Client: A phenylalanine shares a helix with a run of acidic residues in this dehydrogenase target, and I have a nanobody to try against it.

Target: MSTDPRVALSVLISCLEEHLSAVAANRGARDASVSAAFLAVADSYEEYEDALYESYAEFLPLTVADEDDDDDPYDPDGLNDGGGN

Starting nanobody: QVQLQESGGGLVQAGGSLRLSCAASGRTDRLRKMGWFRQAPGKEREFVAAVRLKGGTTYYADSVKGRFTISRDNAKNTVFLQMNSLKPEDTAVYYCAGRVLTFDSEFRGWREYWGKGTQVTVSS

Modelled complex:
Amino acid sequence: MSTDPRVALSVLISCLEEHLSAVAANRGARDASVSAAFLAVADSYEEYEDALYESYAEFLPLTVADEDDDDDPYDPDGLNDGGGN
Amino acid sequence: QVQLQESGGGLVQAGGSLRLSCAASGRTDRLRKMGWFRQAPGKEREFVAAVRLKGGTTYYADSVKGRFTISRDNAKNTVFLQMNSLKPEDTAVYYCAGRVLTFDSEFRGWREYWGKGTQVTVSS
């Protein structure tokens, strides 16, 4: 059915390790291998996010939460209403 | 830039159904997730449903499970919210939201885009 969260977590960990390795090779953020590793982290994070939700109804902090922030300046909460951006 | 356009809102009697649509346009190549939030007068905006565009995983708030179904069209970046068994408490402005992975030399991370909203009113 859905991916086991432990399996998805294992994949995410591997992607993070590969990203660190690519960065440590001193290639910079525009290097193709660093860019590919960054995207793999994003993909695997989303798979882990899905697996957690499907198995346990749990979220990670990077869900769509922007929230709102259109903030107003100083008082982010103030009057925002989610209207346009 | 991504623009989101909702449609399908309106007035419906309790027990009825409506289907909302949200079409994404613009630079949608990194659009990863789309969903719906709603806000009733005097209340905070609340999550309703979402779907991941790759893989198709769907998410629902408890208050709508079993009554609402989110789906996506095989036409690219369009999602639908089928709302059945509507109740007066479902009355709200429904906003489409999209999560985009932004990846350029100045910023890398997630961004959210919002539509302007569509009114759904359920009369008793």

Consultant: Every structure and outcome here is a model's prediction, not an experimental result. Numbering runs sequentially along each chain, without an antibody scheme. Each round makes substitutions in the parent, the best nanobody so far. The starting design has no reliable pose.

Client: Is E106N/W110Y, in CDR3, likely to strengthen binding?

Consultant: Yes, likely, and it becomes the parent. A defined pose appears, with Y110 hydrogen bonding to target E46 and resting against E46 and V64. Tyrosine offers both a ring and a hydroxyl suited to a carboxylate. N106 makes no lasting contact, though this round cannot separate the two substitutions.

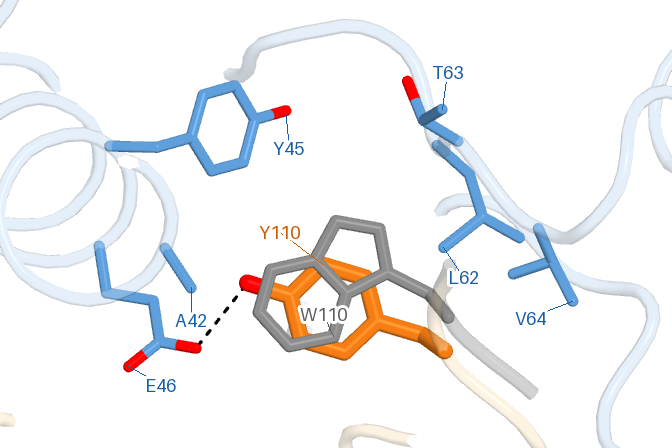
W110Y near target E46 and V64, with the old side chain gray, the new one orange and target residues blue. Here and below, any dashes link polar atoms that lie close in one sampled model; the description keeps to bonds found in a majority of the models.

Client: If we introduced R52Y/R99W/F103M, should we expect the binder to improve?

Consultant: No, expect a decline, with no dependable pose. In the parent, CDR2's R52 forms salt bridges with target E46, E47 and D50, while in CDR3, R99 touches target L62 and F103 covers F38 and L39. Trading positive charges for bulky rings may suit this acidic surface poorly, but no single culprit emerges.

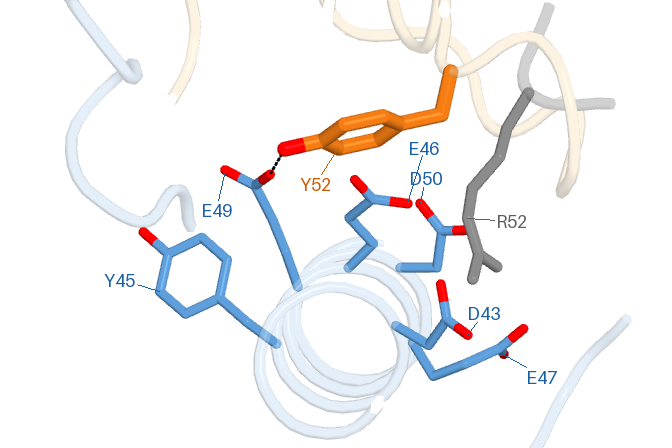
R52Y near target E46, E47 and D50.

Client: Would an R52K/T57G/E112D variant lose grip on the target?

Consultant: Yes, its predicted grip loosens, and its placement becomes uncertain. Lysine keeps R52's charge but not its broad hydrogen-bonding head. Glycine removes CDR2's T57 side chain, which hydrogen bonds to target D50 and E54, and aspartate shortens CDR3's E112, which lies against target V64. Any of these could matter.

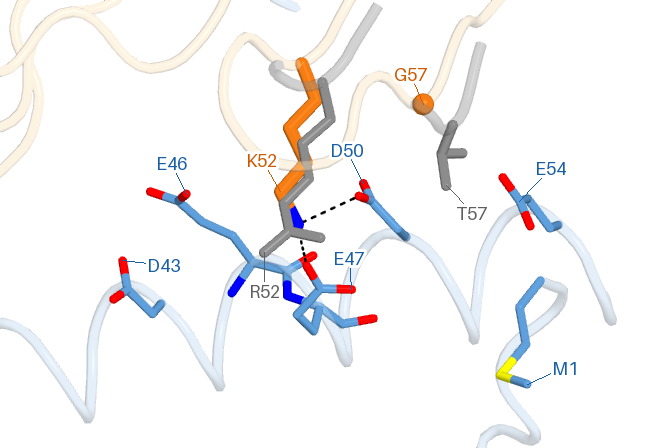
R52K/T57G near target E46, E47, D50 and E54.

Client: Assuming R30Y were built in CDR1, would it beat the parent?

Consultant: Probably not; they'd be even, so the parent stays. The pose moves, but tyrosine leans on target L39 just as arginine does, suggesting that this contact needs no charge.

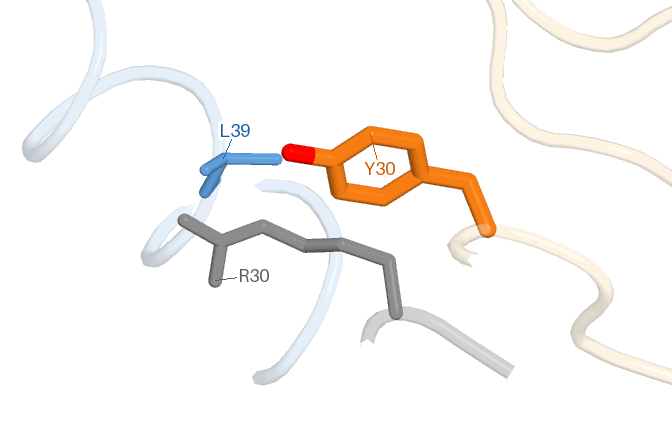
R30Y beside target L39.

Client: Is G109V likely to strengthen binding?

Consultant: No, it probably weakens it greatly. CDR3's G109 only grazes target F38, yet valine leaves no credible pose. The loop may need glycine's small size or backbone freedom.

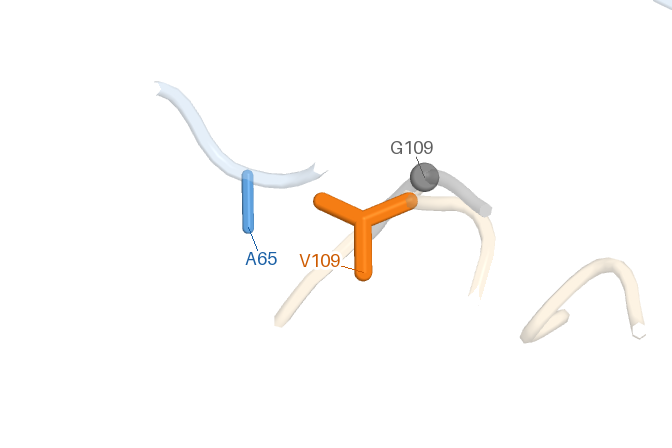
G109V near target A65, with the variant laid onto the earlier design's pose.

Client: With R32W/Y110M/Y113K, should we expect improvement?

Consultant: No, expect a steep decline and no settled pose. Tryptophan cannot replace the salt bridges from CDR1's R32 to target D43 and E46, nor methionine Y110's hydrogen bond to E46. CDR3's Y113 has no stable contact to lose. Stripping partners from E46 is a plausible cause.

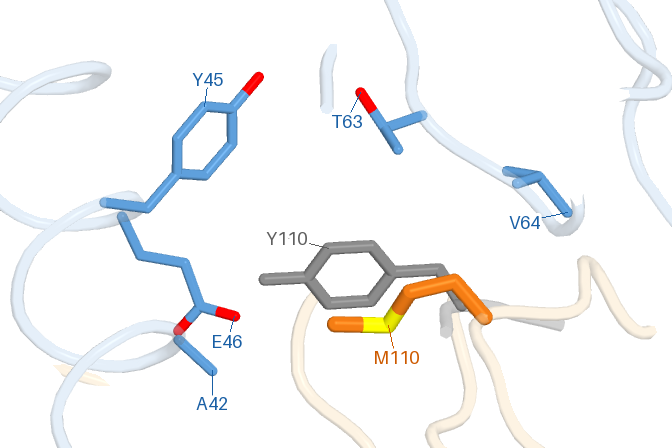
Y110M near target E46 and V64, with the variant laid onto the earlier design's pose.

Client: If E112M were made, would the binder lose grip?

Consultant: No, its grip is predicted to tighten, and this is the new parent. The pose adjusts, and both side chains lie against target V64. Methionine presumably suits that nonpolar neighbor better, and it removes a negative charge near an acidic target.

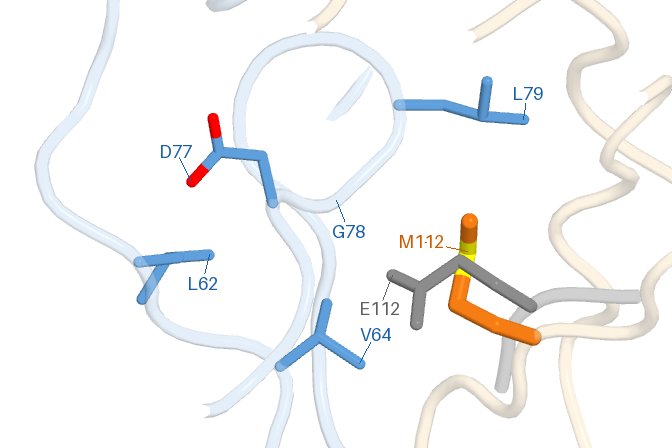
E112M near target L62 and V64.

Client: Would N106E, restoring the original glutamate, beat that parent?

Consultant: Probably not; they'd be even, so N106 stays. Neither residue holds a steady contact, although the pose shifts and binder F107 and the Y110 backbone reach target A65. This indifference hints that W110Y mattered more in the first round.

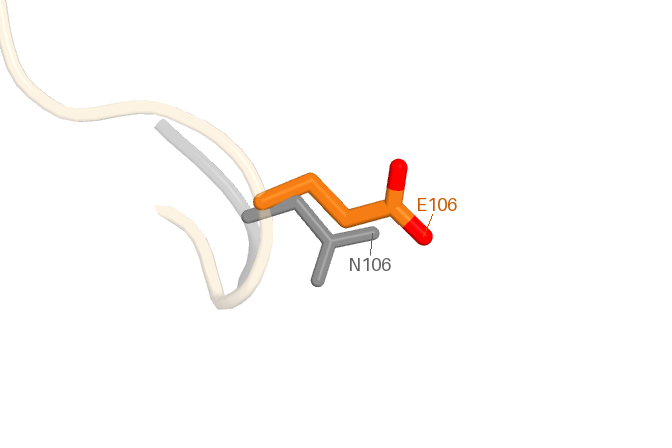
N106E, with the old binder laid onto the new pose and no target residue close enough to draw.

Client: Is R99M/F107W/R108D, all in CDR3, likely to strengthen binding?

Consultant: No, it probably weakens it. R99, by now salt-bridged to target E49, becomes a methionine touching L62. Position 107 moves from target N85 to A65. D108 still meets target F38 but loses arginine's hydrogen bond to the A29 backbone. New contacts, including binder K54's salt bridge to target D43, apparently fail to compensate, perhaps because the loop turns more negative.

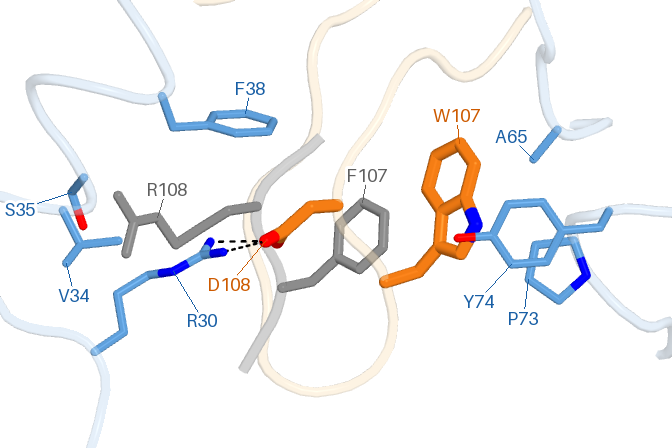
R108D/F107W near target S35, F38 and A65.

Client: If we introduced G109A, should we expect improvement?

Consultant: No, expect a decline. Alanine brushes target A65 instead of F38, and the shifted pose brings binder R99 onto target L62 and F107 onto A65. Those contacts don't explain the loss, but with valine faring worse still, the loop seems to prefer no side chain here.

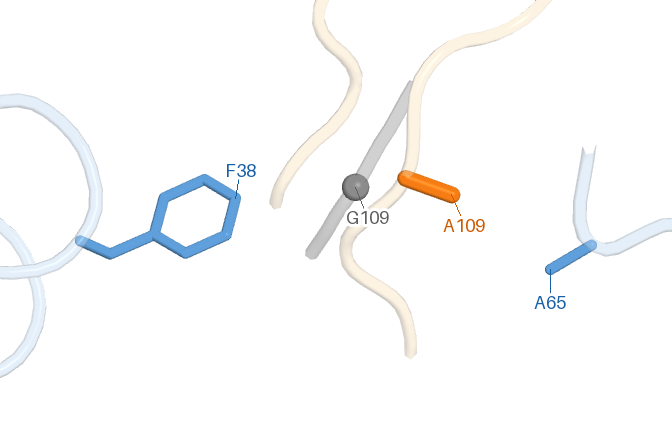
G109A near target F38 and A65.

Client: Would G55S, in CDR2, cost the binder its grip?

Consultant: No, the modelled grip tightens, and S55 is carried forward. Glycine makes no consistent contact, whereas serine hydrogen bonds to target D50 in an adjusted pose. A small hydroxyl donor beside a carboxylate is the likely benefit.

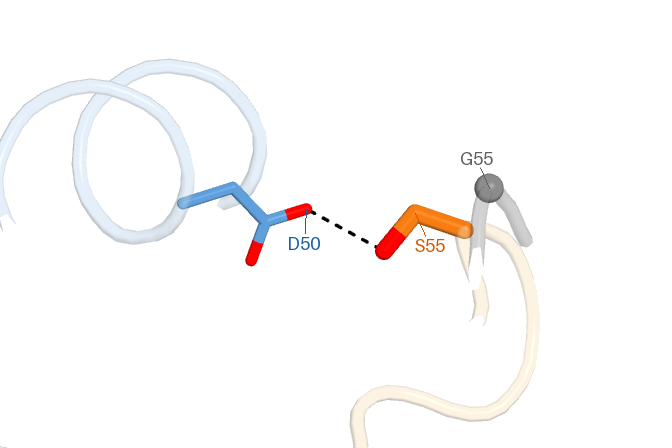
G55S beside target D50.

Client: Assuming R52N/T57V were built, would it beat the parent?

Consultant: Most likely, yes, and it takes over as parent. N52 gives up the salt bridges to target E46, E47 and D50 for a hydrogen bond to D50. V57 loses threonine's hydrogen bond to D50 but still nestles against D50 and E54. As the pose shifts, binder Y59 gains a hydrogen bond to the target's E49 backbone. The pair may simply seat CDR2 better; evidently position 52 need not be charged.

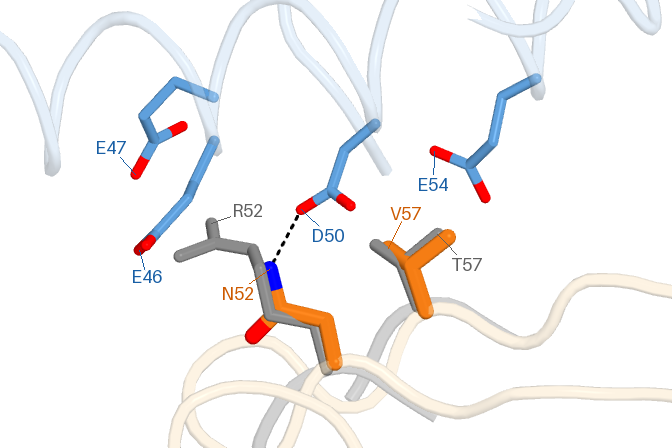
R52N/T57V near target E46, E47, D50 and E54.

Client: Is T58M/F103L likely to strengthen binding?

Consultant: No, probably neutral, so neither is kept this round. CDR2's position 58 only skims target Y53 either way. With some movement of the pose, L103 covers target F38 and L39 where phenylalanine covers S35 and F38, apparently a fair hydrophobic exchange.

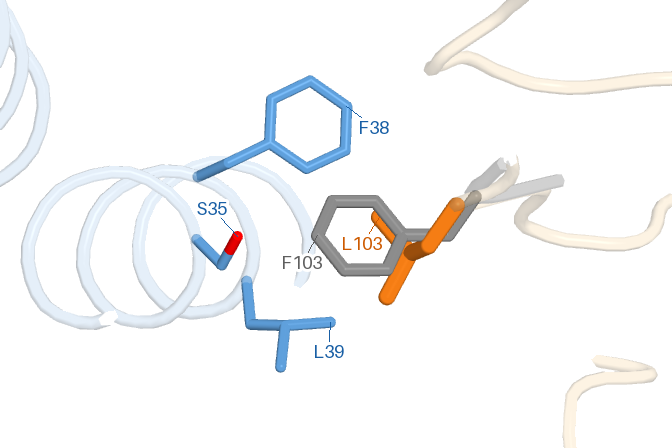
F103L near target S35, F38 and L39.

Client: If we introduced T102V/F103L/R108H in CDR3, should we expect improvement?

Consultant: Yes, improvement is expected, and all three enter the parent. The pose shifts, V102 loses threonine's faint touch on target F38, and L103 again covers F38 and L39. R108 sits near a like charge, target R30. Histidine keeps the hydrogen bond to target S35 and fits against R30, V34, S35 and F38. Relieving that repulsion may help, though R108H is never tested alone.

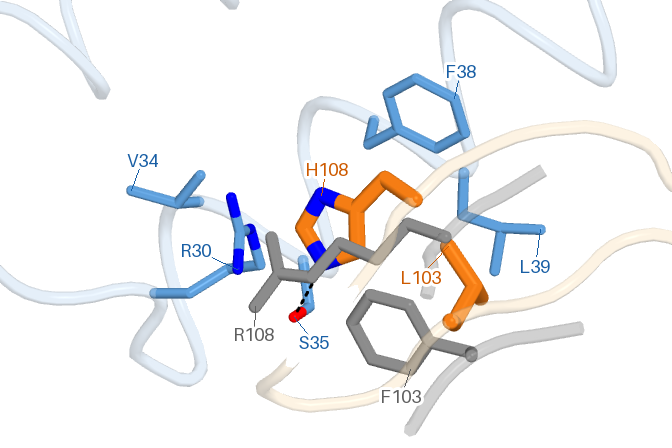
R108H/F103L near target R30, V34, S35, F38 and L39.

Client: Would an R32V/R111S variant lose grip?

Consultant: Yes, its computed grip loosens. V32 still touches target E46 but cannot form salt bridges with D43 and E46, the likeliest cost. CDR3's position 111 stays marginal, grazing target D69 instead of D68. In the altered pose, binder H108 gains a hydrogen bond to target R30 but leaves V34, and Y110 no longer rests on E46.

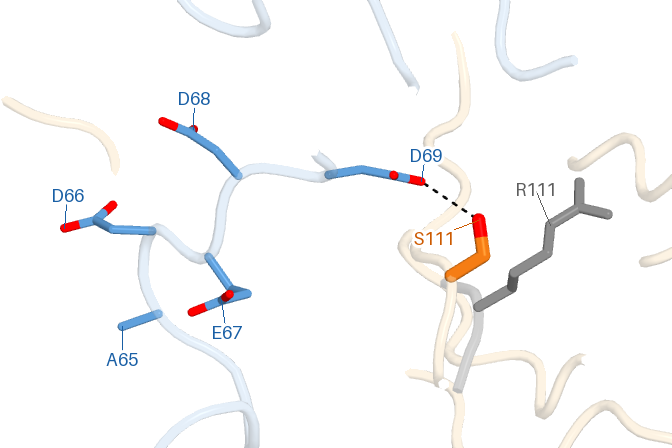
R111S near target D68 and D69.

Client: Would Y59L/Y110R/R111E beat the parent?

Consultant: Probably not; it would fall far short, with no trustworthy pose. CDR2's Y59 hydrogen bonds to target D50 and the E49 and D50 backbone, and lies against E49, Y53 and F59. Leucine has neither its ring nor its hydroxyl. Y110R removes the ring on target Y45 and E46, while R111E puts an acid near target D68. All three could contribute.

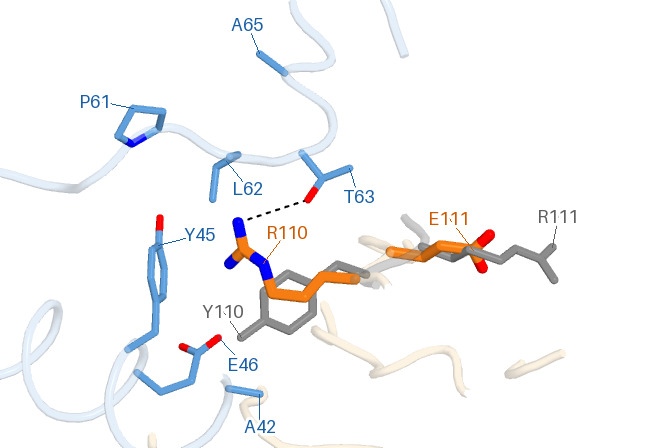
Y110R/R111E near target Y45, E46 and A65.

Client: Is L101N/Y110I, in CDR3, likely to strengthen binding?

Consultant: No, it probably weakens it sharply. N101 hydrogen bonds to target E46 but abandons leucine's packing on F38 and A42, and I110 makes no lasting contact. The pose shifts, bringing binder L103 onto target S35 and breaking the S105 backbone's hydrogen bond to target R30. The new polar contact seems poor payment for the lost packing.

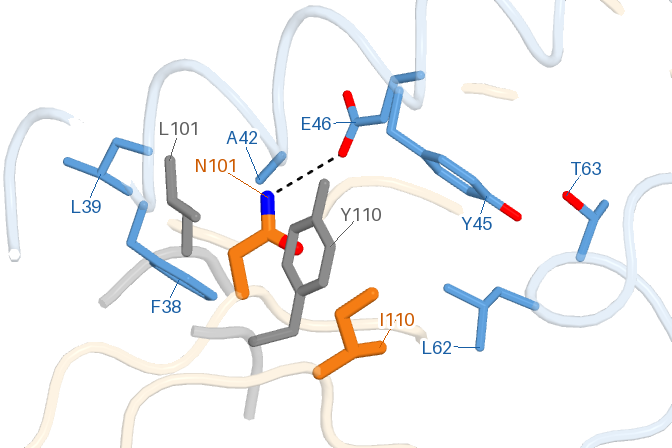
Y110I/L101N near target F38, A42, Y45 and E46.

Client: If we introduced R111K, should we expect improvement?

Consultant: No, expect no meaningful change, and the parent stands. Lysine settles against target Y74 in a shifted pose, whereas arginine just brushes D68. Either positive side chain seems acceptable at this edge.

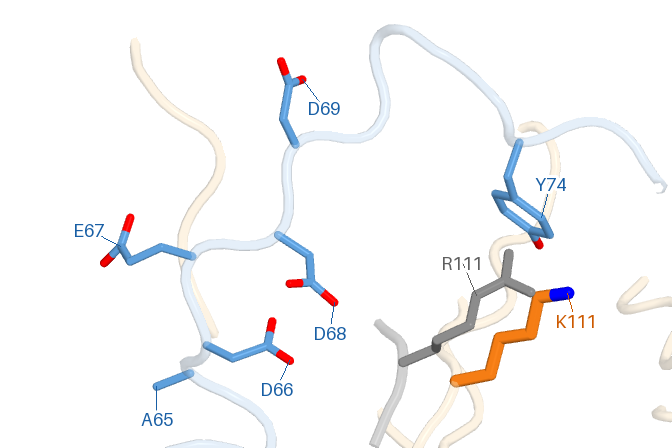
R111K near target D68 and Y74.

Client: Which design comes out best overall?

Consultant: The one carrying R52N/G55S/T57V/T102V/F103L/E106N/R108H/W110Y/E112M. It is predicted to bind far better than the start, with a confidently modelled interface.

Final nanobody: QVQLQESGGGLVQAGGSLRLSCAASGRTDRLRKMGWFRQAPGKEREFVAAVNLKSGVTYYADSVKGRFTISRDNAKNTVFLQMNSLKPEDTAVYYCAGRVLVLDSNFHGYRMYWGKGTQVTVSS

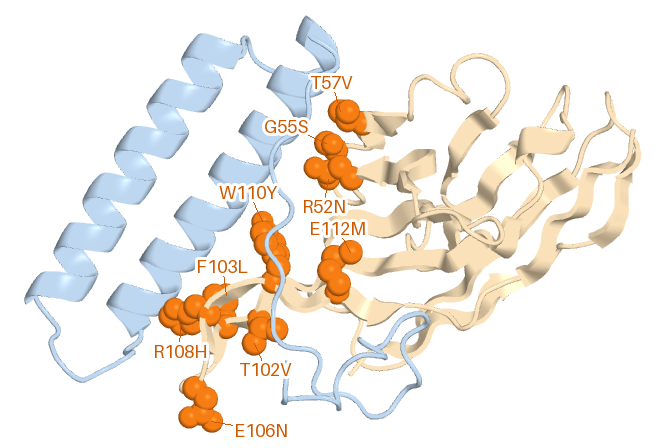
The final complex, with the target pale blue, the binder pale orange and side chains that differ from the start as orange spheres.

Client: So what does this target want from a binder?

Consultant: The predictions favor positive charges and hydrogen-bond donors along its acidic helix. Binder R32 pairs with target D43 and E46, binder K33 and R99 pair with E49, and the small, neutral N52 and S55 engage D50, with V57 alongside. Tyrosines at binder 59 and 110 combine packing with hydrogen bonds, the first around target E49, D50 and Y53, the second at Y45 and E46.

Around target F38, they favor hydrophobic side chains at binder 101 and 103, and histidine at 108, near target R30. Methionine is preferred to glutamate at binder 112, while 30 and 106 tolerate the alternatives tried.

They disfavor adding a side chain at binder G109. They also argue against replacing R32, R99, L101 or either tyrosine, although that evidence comes from combined substitutions.